Side-chain replacements in a nanobody against chlamydial HPr

The target is the phosphocarrier protein HPr from Chlamydiia, possibly a single domain of it. The site combines helical surface with neighboring strands and loops, and offers both greasy and polar side chains. All structures and outcomes here come from computation, not from experiment.

Target sequence: MSIQSPMERCKAKGIFVVRNERGLHTRPSTEIVKCAAAFKSDVRLTYQKTEVNAKSLLGILMLAATRGSRISVTATGDDAQQAVETLLDLARNKFNINY

Starting nanobody: QVKLEESGGGLVQAGGSLRLSCAASERLSSNDYLAWFRQAPGAEREFVAVISWSNGRTYYADSVKGRFTISRDNAKVTVYLQMNNLKREDTAVYFCAVINDSSTGIGPEEVSYWGQGTQVTVSS

Computed backbone of the complex, before any changes:
């Protein structure tokens, strides 16, 4: 278990599964960018050894993640834990996209 | 100063094919994306296709998916757009563009460098 001090950058990790029928197409990917951009932390998504900036729409689209894909989320910064938790919550709701 | 030079535009009959090229004046970053946009008369520039410079992954607008193919040649610092089964609504000026990894969107406002454009006209 890592112990975070006031002087260190916070790190957080999580995993979500893509539940959207069409995968991470433009609409759910835009929602990821909007969510990540609200936080100051550096937020990264990793899929099949490719790591992309979660604040980059093109980066996320290039993952080509389909339904069922497991996406690792990592964040570094003072608000990293909240960034990961919020993004995972959004993913559980299919990024508010019914398809 | 990255300069982008498009070529390959012209007049083509509906159902025909055309291949656009875009040569960059200098090497691009591994984090760069090359894209094609187009602008019909009286319209705003709209996204067409994009390719990751480093790994060749692609993404297409719905209106061209299955008909257009973007590709690259890293040695020549050149990106291509193969356009098949052209339709009258594909008539536009096509622009080559560079977008870097820091961009949060895919619209024309995210473009770092634009080419001059090349005209594609599809006739009946």
């Amino acid at each position: 278990m890592s112990i975070q001090s006031p002087m260190e950058r916070c790190k957080a990790k999580g995993i979500f599964v893509v539940r959207n029928e069409r995968g991470l197409h433009t609409r759910p990917s835009t929602e990821i960018v909007k969510c990540a951009a609200a936080f100051k932390s550096d937020v990264r998504l990793t899929y099949q050894k490719t790591e992309v900036n979660a604040k980059s729409l093109l980066g996320i689209l290039m993952l080509a993640a389909t339904r069922g894909s497991r996406i690792s989320v990592t964040a570094t910064g003072d608000d990293a834990q909240q960034a990961v938790e919020t993004l995972l919550d959004l993913a559980r709701n299919k990024f508010n996209i019914n398809y | 100063q990255v300069k982008l030079e498009e070529s390959g535009g012209g007049l083509v009959q509906a159902g025909g094919s055309l291949r656009l090229s875009c040569a960059a004046s200098e090497r691009l970053s591994s984090n760069d994306y090359l894209a094609w946009f187009r602008q019909a008369p009286g319209a705003e520039r709209e996204f067409v296709a994009v390719i990751s410079w480093s790994n060749g992954r692609t993404y297409y607008a719905d209106s061209v998916k299955g008909r257009f193919t973007i590709s690259r040649d890293n040695a020549k610092v050149t990106v291509y757009l193969q356009m098949n089964n052209l339709k009258r609504e594909d008539t536009a000026v096509y622009f080559c563009a560079v977008i870097n990894d820091s961009s949060t969107g895919i619209g024309p406002e995210e473009v770092s460098y634009w080419g001059q454009g090349t005209q594609v006209t599809v006739s009946s």

Residues are numbered sequentially along each chain, not by an antibody scheme. At the start, the binder's Tyr33, Val50, Ile99 and Ile106 gather around target Leu58, while its Arg57 and Tyr59 hydrogen-bond to target Thr50 and Thr26, respectively. This design serves as the current lead, and each variant is made from and compared with the lead of the moment.

The first replacement is Thr104 to Ser in the binder's CDR3, where threonine rests against target Val33. It would seem from the prediction that this leaves affinity about where it was. Serine only grazes target Val33, Lys55 and Leu57, so the missing methyl group probably contributes little in this pose. Thr104 stays.

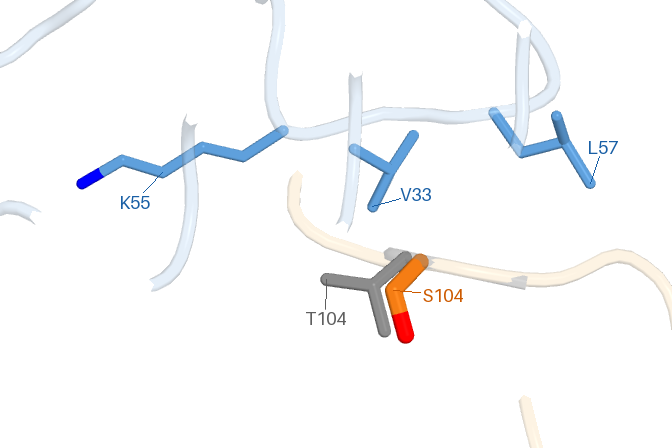
Thr104 to Ser near target Val33, Lys55 and Leu57, with the old side chain in gray, the new one in orange and target residues in blue. Here and below, any dashes link polar atoms that lie close in one sampled model; the text follows the consensus of the predictions, so the two can differ.

Ile106 to Tyr changes a CDR3 residue that lies against target Leu57 and Leu58. Under this replacement, the modelled interface becomes stronger. Tyrosine keeps both leucines and also reaches target Leu61, plausibly because its broad ring covers more of the hydrophobic helix. This variant becomes the current lead.

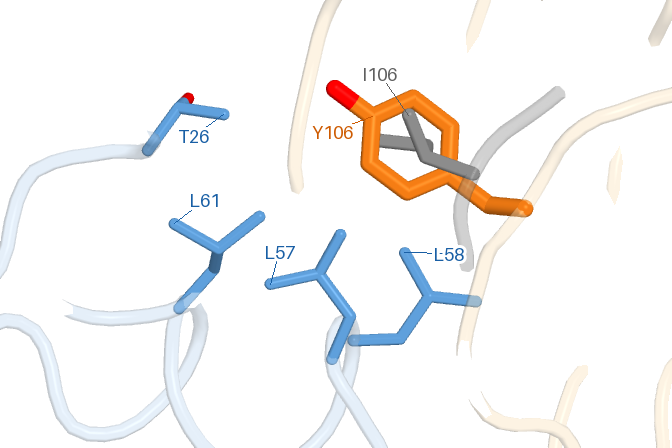
Ile106 to Tyr with target Thr26, Leu57, Leu58 and Leu61.

In CDR2, Ile51 to Val shortens a side chain that only brushes target Met62. Predicted binding stays roughly put. Valine makes the same faint contact, which suggests that the extra carbon does little for the interface. The lead keeps Ile51.

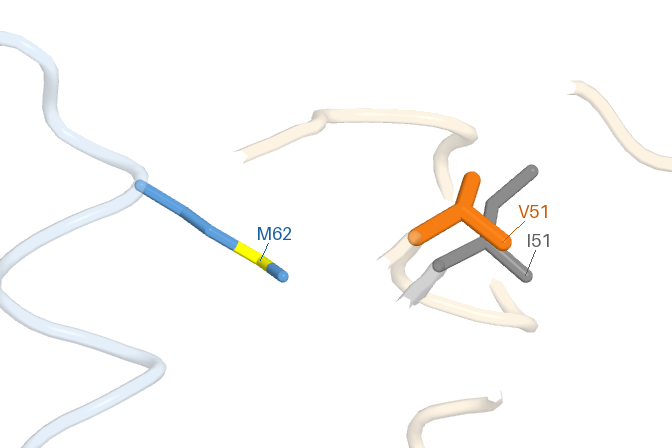
Ile51 to Val beside target Met62.

Ser103 to Tyr puts a ring in CDR3 where serine lightly touches target Lys55, Ser56 and Leu57. According to the prediction, this variant binds worse than the current lead. It has no reliable pose, so its contacts cannot be read, though the ring may be awkward to fit in this part of the loop. Ser103 is retained.

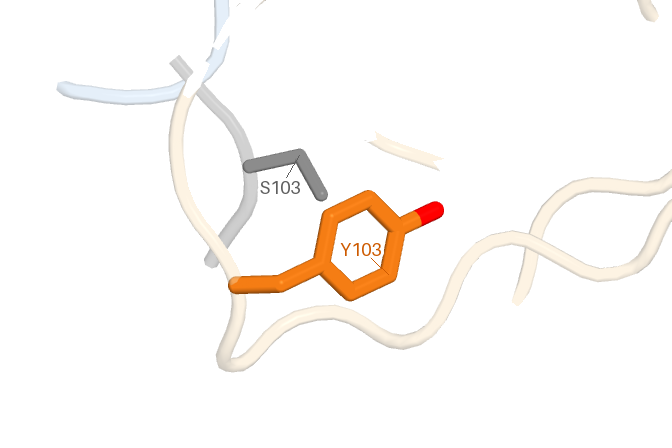
Ser103 to Tyr, with the variant laid onto the earlier design's pose and no target residue near enough to draw.

Gly105 to Arg adds a long, positive side chain at a CDR3 position that skims target Leu57 and Leu58. Computed affinity comes out much lower. The variant cannot be placed on the target with confidence. A bulky charge would plausibly sit poorly by the leucines, and the loop may need glycine's flexibility. The replacement is dropped.

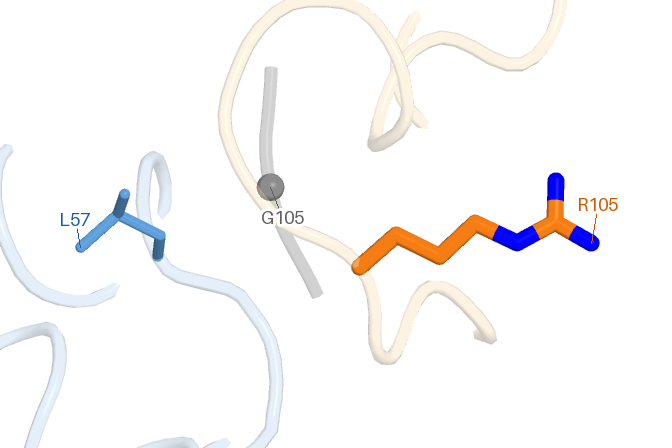
Gly105 to Arg next to target Leu57.

Tyr33 to Met, in CDR1, exchanges the ring lying on target Leu58 and Met62 for a flexible, nonpolar chain. The interface is predicted to become much stronger. Methionine holds both contacts and adds target Gly59, and the pose shifts. Binder Phe47 now meets target Leu58, Asn55 hydrogen-bonds to target Thr50, and Arg57 bonds to the backbone of target Leu63. Binder Val50 gives up its packing on target Leu58 and Met62, and Ile99 leaves Leu58. The slimmer side chain probably lets the nanobody settle differently against the helix. This variant, carrying Met33 and Tyr106, is now the current lead.

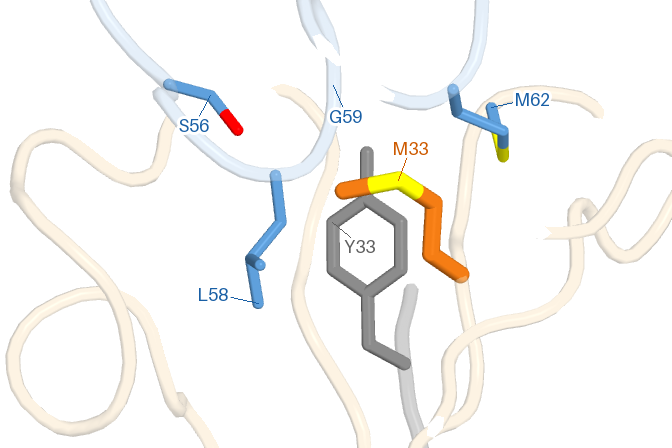
Tyr33 to Met among target Ser56, Leu58, Gly59 and Met62.

Tyr106 to Ser removes the CDR3 ring, which in the shifted pose covers target Thr30, Val33 and Leu57. Predicted binding goes down. Serine retains only Leu57, and binder Glu110 loses its hydrogen bond to that residue's backbone. A small polar group seems unable to span this largely nonpolar patch, and Tyr106 stays.

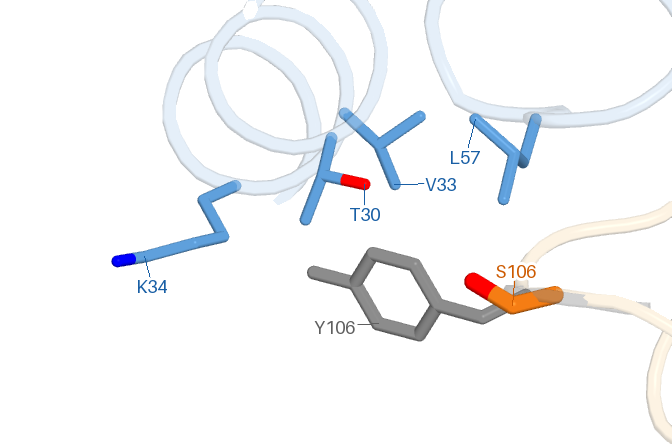
Tyr106 to Ser with target Thr30, Val33, Lys34 and Leu57.

Ser52 to Leu enlarges a CDR2 residue that sits against target Met62. In the model, this variant binds about as well as the current lead. Leucine touches the same methionine and finds no further partner, so the position appears to tolerate hydrophobic bulk without rewarding it. Ser52 is kept.

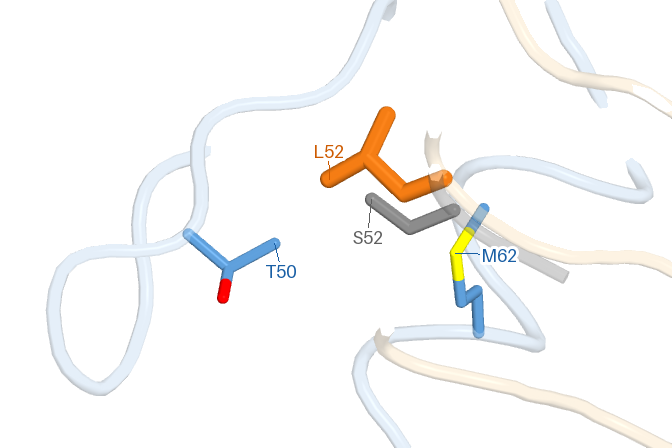
Ser52 to Leu near target Thr50 and Met62.

Asp101 to Glu lengthens a CDR3 acid that forms a salt bridge with target Arg44 and, through its backbone, a hydrogen bond with target Asn53. It would seem that this leaves predicted affinity far lower. The pose moves and the salt bridge disappears, with Glu101 bonding instead to the backbone of target Asn53 and, through its own backbone, to target Ser56. Binder Val50, Thr104 and Tyr106 gain packing, but three links break: binder Met33 to target Gly59, binder Asn55 to target Thr50, and binder Ser103 to target Asn53. Since the charge is unchanged, reach and geometry are the likely problem. Asp101 remains.

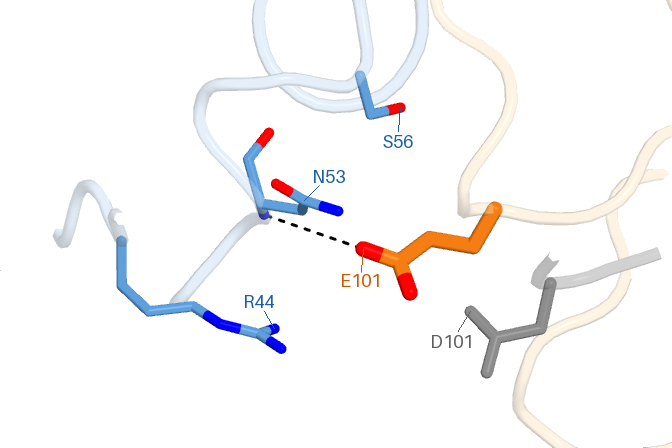
Asp101 to Glu with target Arg44, Asn53 and Ser56, the old binder laid onto the new pose.

Asn31 to His alters a CDR1 residue in marginal contact with target Glu51. Under this replacement, the computed interface becomes much weaker. Histidine finds no lasting partner. Binder Val50 and Ile99 regain their starting contacts, while Met33 loses target Gly59, Asn55 loses target Thr50 and Asp101 loses its salt bridge. The faint local contact does not explain so large an effect; asparagine may help shape CDR1 for the lead's pose. The lead keeps Asn31.

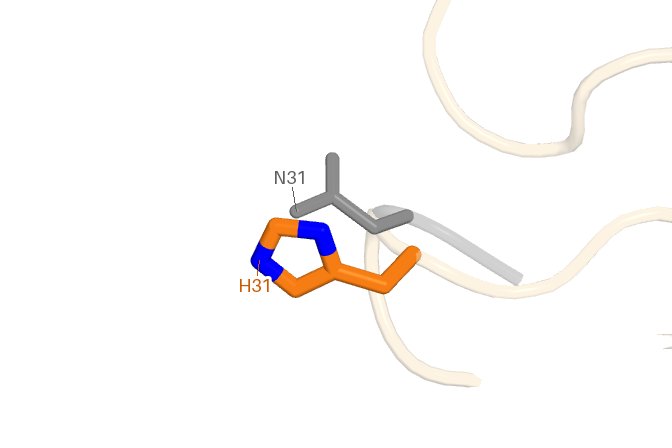
Asn31 to His, with the old binder laid onto the new pose and no target residue close enough to show.

Gly105 to Phe introduces an aromatic ring where CDR3 now makes backbone-to-backbone hydrogen bonds with target Lys55 and Leu57. Modelled binding goes down sharply. Phenylalanine merely grazes Lys55, and both bonds are gone. Binder Arg57 also loses its packing on target Met62, as does Tyr106 on target Thr30. As with arginine, the side chain probably keeps the two backbones apart, so Gly105 stays.

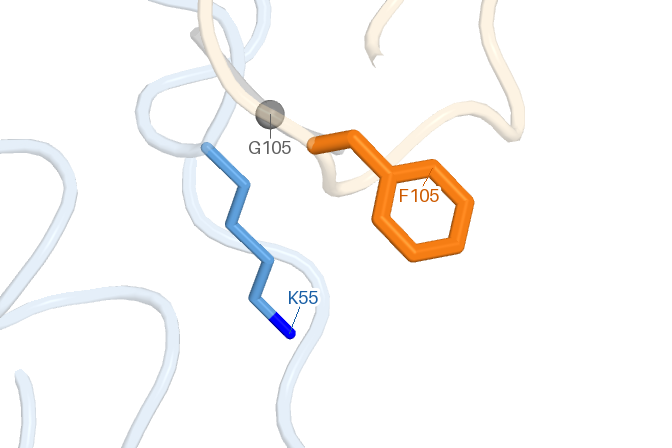
Gly105 to Phe beside target Lys55.

Tyr106 to Ile restores the starting residue, now alongside Met33, in place of the ring on target Thr30, Val33 and Leu57. This variant is predicted to bind far worse than the current lead. Isoleucine lies on target Leu57 and Leu58. Starting contacts return for binder Val50, Asp101 and Thr104, while Met33 loses target Gly59, Asn55 loses target Thr50 and Ser103 loses target Asn53. The benefit of Met33 therefore seems to depend on Tyr106, whose ring may steady the shifted pose. Tyrosine is retained.

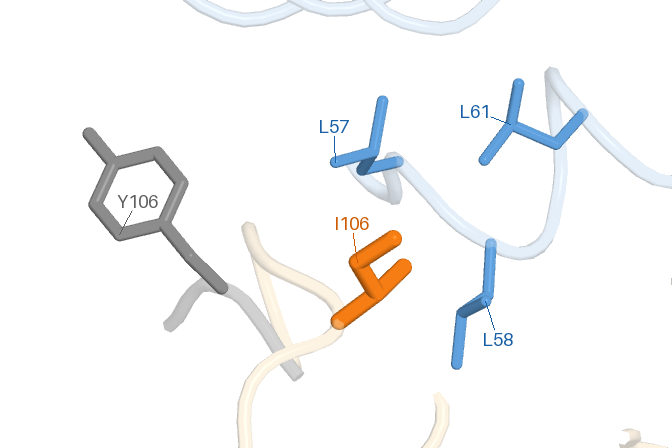
Tyr106 to Ile with target Leu57, Leu58 and Leu61, the old binder laid onto the new pose.

Ser103 to His changes a CDR3 residue whose backbone hydrogen-bonds to target Asn53. Affinity, as computed, ends up lower. Histidine only skims target Asn53 and Ser56 without making that bond, and binder Arg57 loses its packing on target Met62. Together with the tyrosine variant, this suggests that a ring here disturbs the loop's fit. The lead keeps serine.

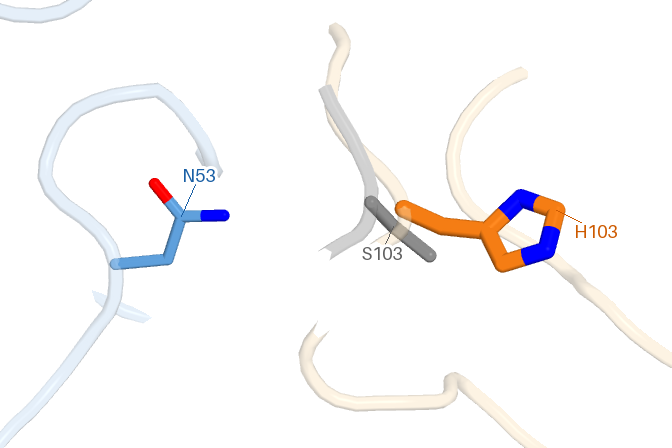
Ser103 to His next to target Asn53.

Gly105 to Asp places a short acid at the CDR3 position bonded to the backbones of target Lys55 and Leu57. The interface is expected to become much weaker, and no trustworthy pose emerges. Positive, aromatic and negative side chains have all fared poorly here, which points to a need for glycine's small size or backbone freedom, whatever the charge. Gly105 stays.

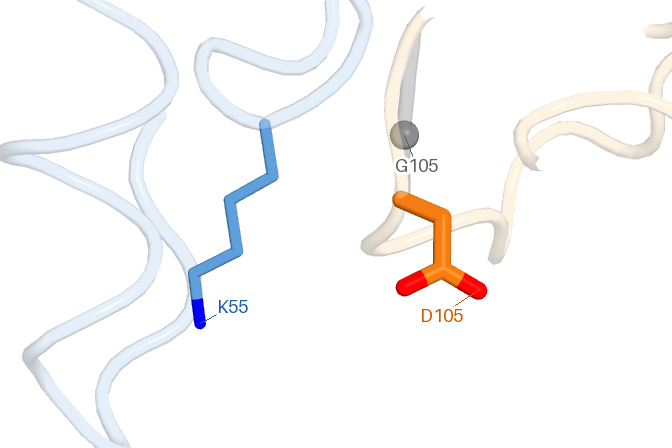
Gly105 to Asp near target Lys55.

Asp101 to Ile substitutes a branched hydrocarbon for the CDR3 acid that engages target Arg44 and Asn53. Predicted binding drops steeply, and the model yields no dependable pose. Isoleucine cannot pair with arginine, and given the glutamate result, the position seems to need both the charge and the short reach of aspartate. The replacement is discarded.

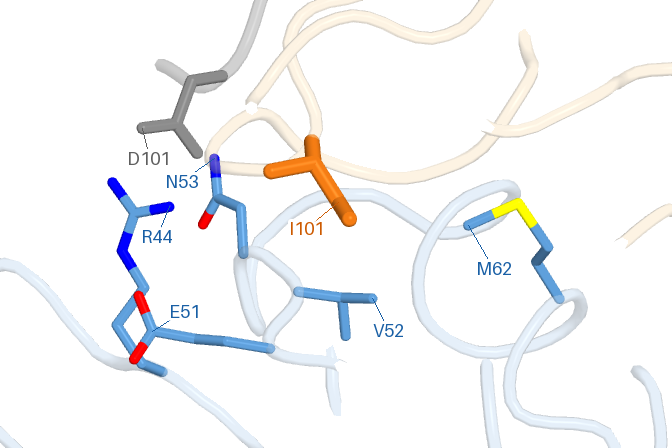
Asp101 to Ile with target Arg44, Glu51, Val52, Asn53 and Met62, the variant laid onto the earlier design's pose.

Gly107 to Asp adds a charge to CDR3 where glycine has only a glancing contact with target Leu58. According to the prediction, this variant binds far worse than the current lead. Its placement is uncertain, so the cause is too: a carboxylate may be unwelcome beside leucine, or the loop may need glycine to turn. Gly107 is kept.

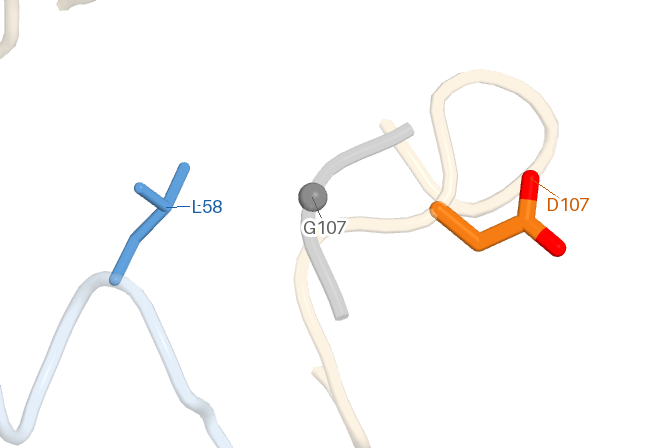
Gly107 to Asp beside target Leu58.

The best design overall carries Ile106 to Tyr and Tyr33 to Met. It is predicted to bind far better than the starting nanobody, with a confidently modelled interface.

Final nanobody: QVKLEESGGGLVQAGGSLRLSCAASERLSSNDMLAWFRQAPGAEREFVAVISWSNGRTYYADSVKGRFTISRDNAKVTVYLQMNNLKREDTAVYFCAVINDSSTGYGPEEVSYWGQGTQVTVSS

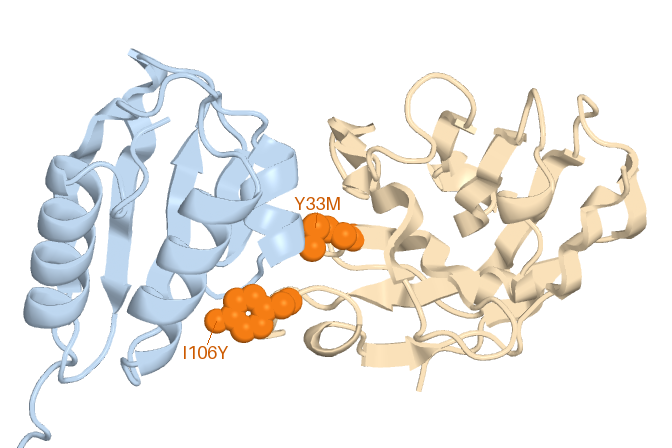
The whole final complex, with the target in pale blue, the binder in pale orange and the side chains that differ from the start as orange spheres.

Against this target, the predictions favor close nonpolar cover of the helical surface. Flexible Met33 of the binder lies over target Leu58, Gly59 and Met62, paired with the broad ring of Tyr106 on target Thr30, Val33 and Leu57. Binder Phe47 and Tyr59, neither of them varied, extend the cover on target Leu58, Leu61 and Met62.

Around that core, the predictions favor precisely placed polar contacts: the short acid of binder Asp101 at target Arg44, a small Ser103 with its backbone at target Asn53, and Gly105 against the backbone of target Lys55 and Leu57. Binder Asn55, Arg57 and Glu110, also untested, add hydrogen bonds to target Thr50, Gln48 and Ser56, respectively.

The modest changes tried at binder positions 51, 52 and 104 make little computed difference. The predictions argue against giving Gly105 or Gly107 a side chain, putting a ring at 103 or histidine at 31, lengthening or neutralizing Asp101, and trading Tyr106 for a smaller residue.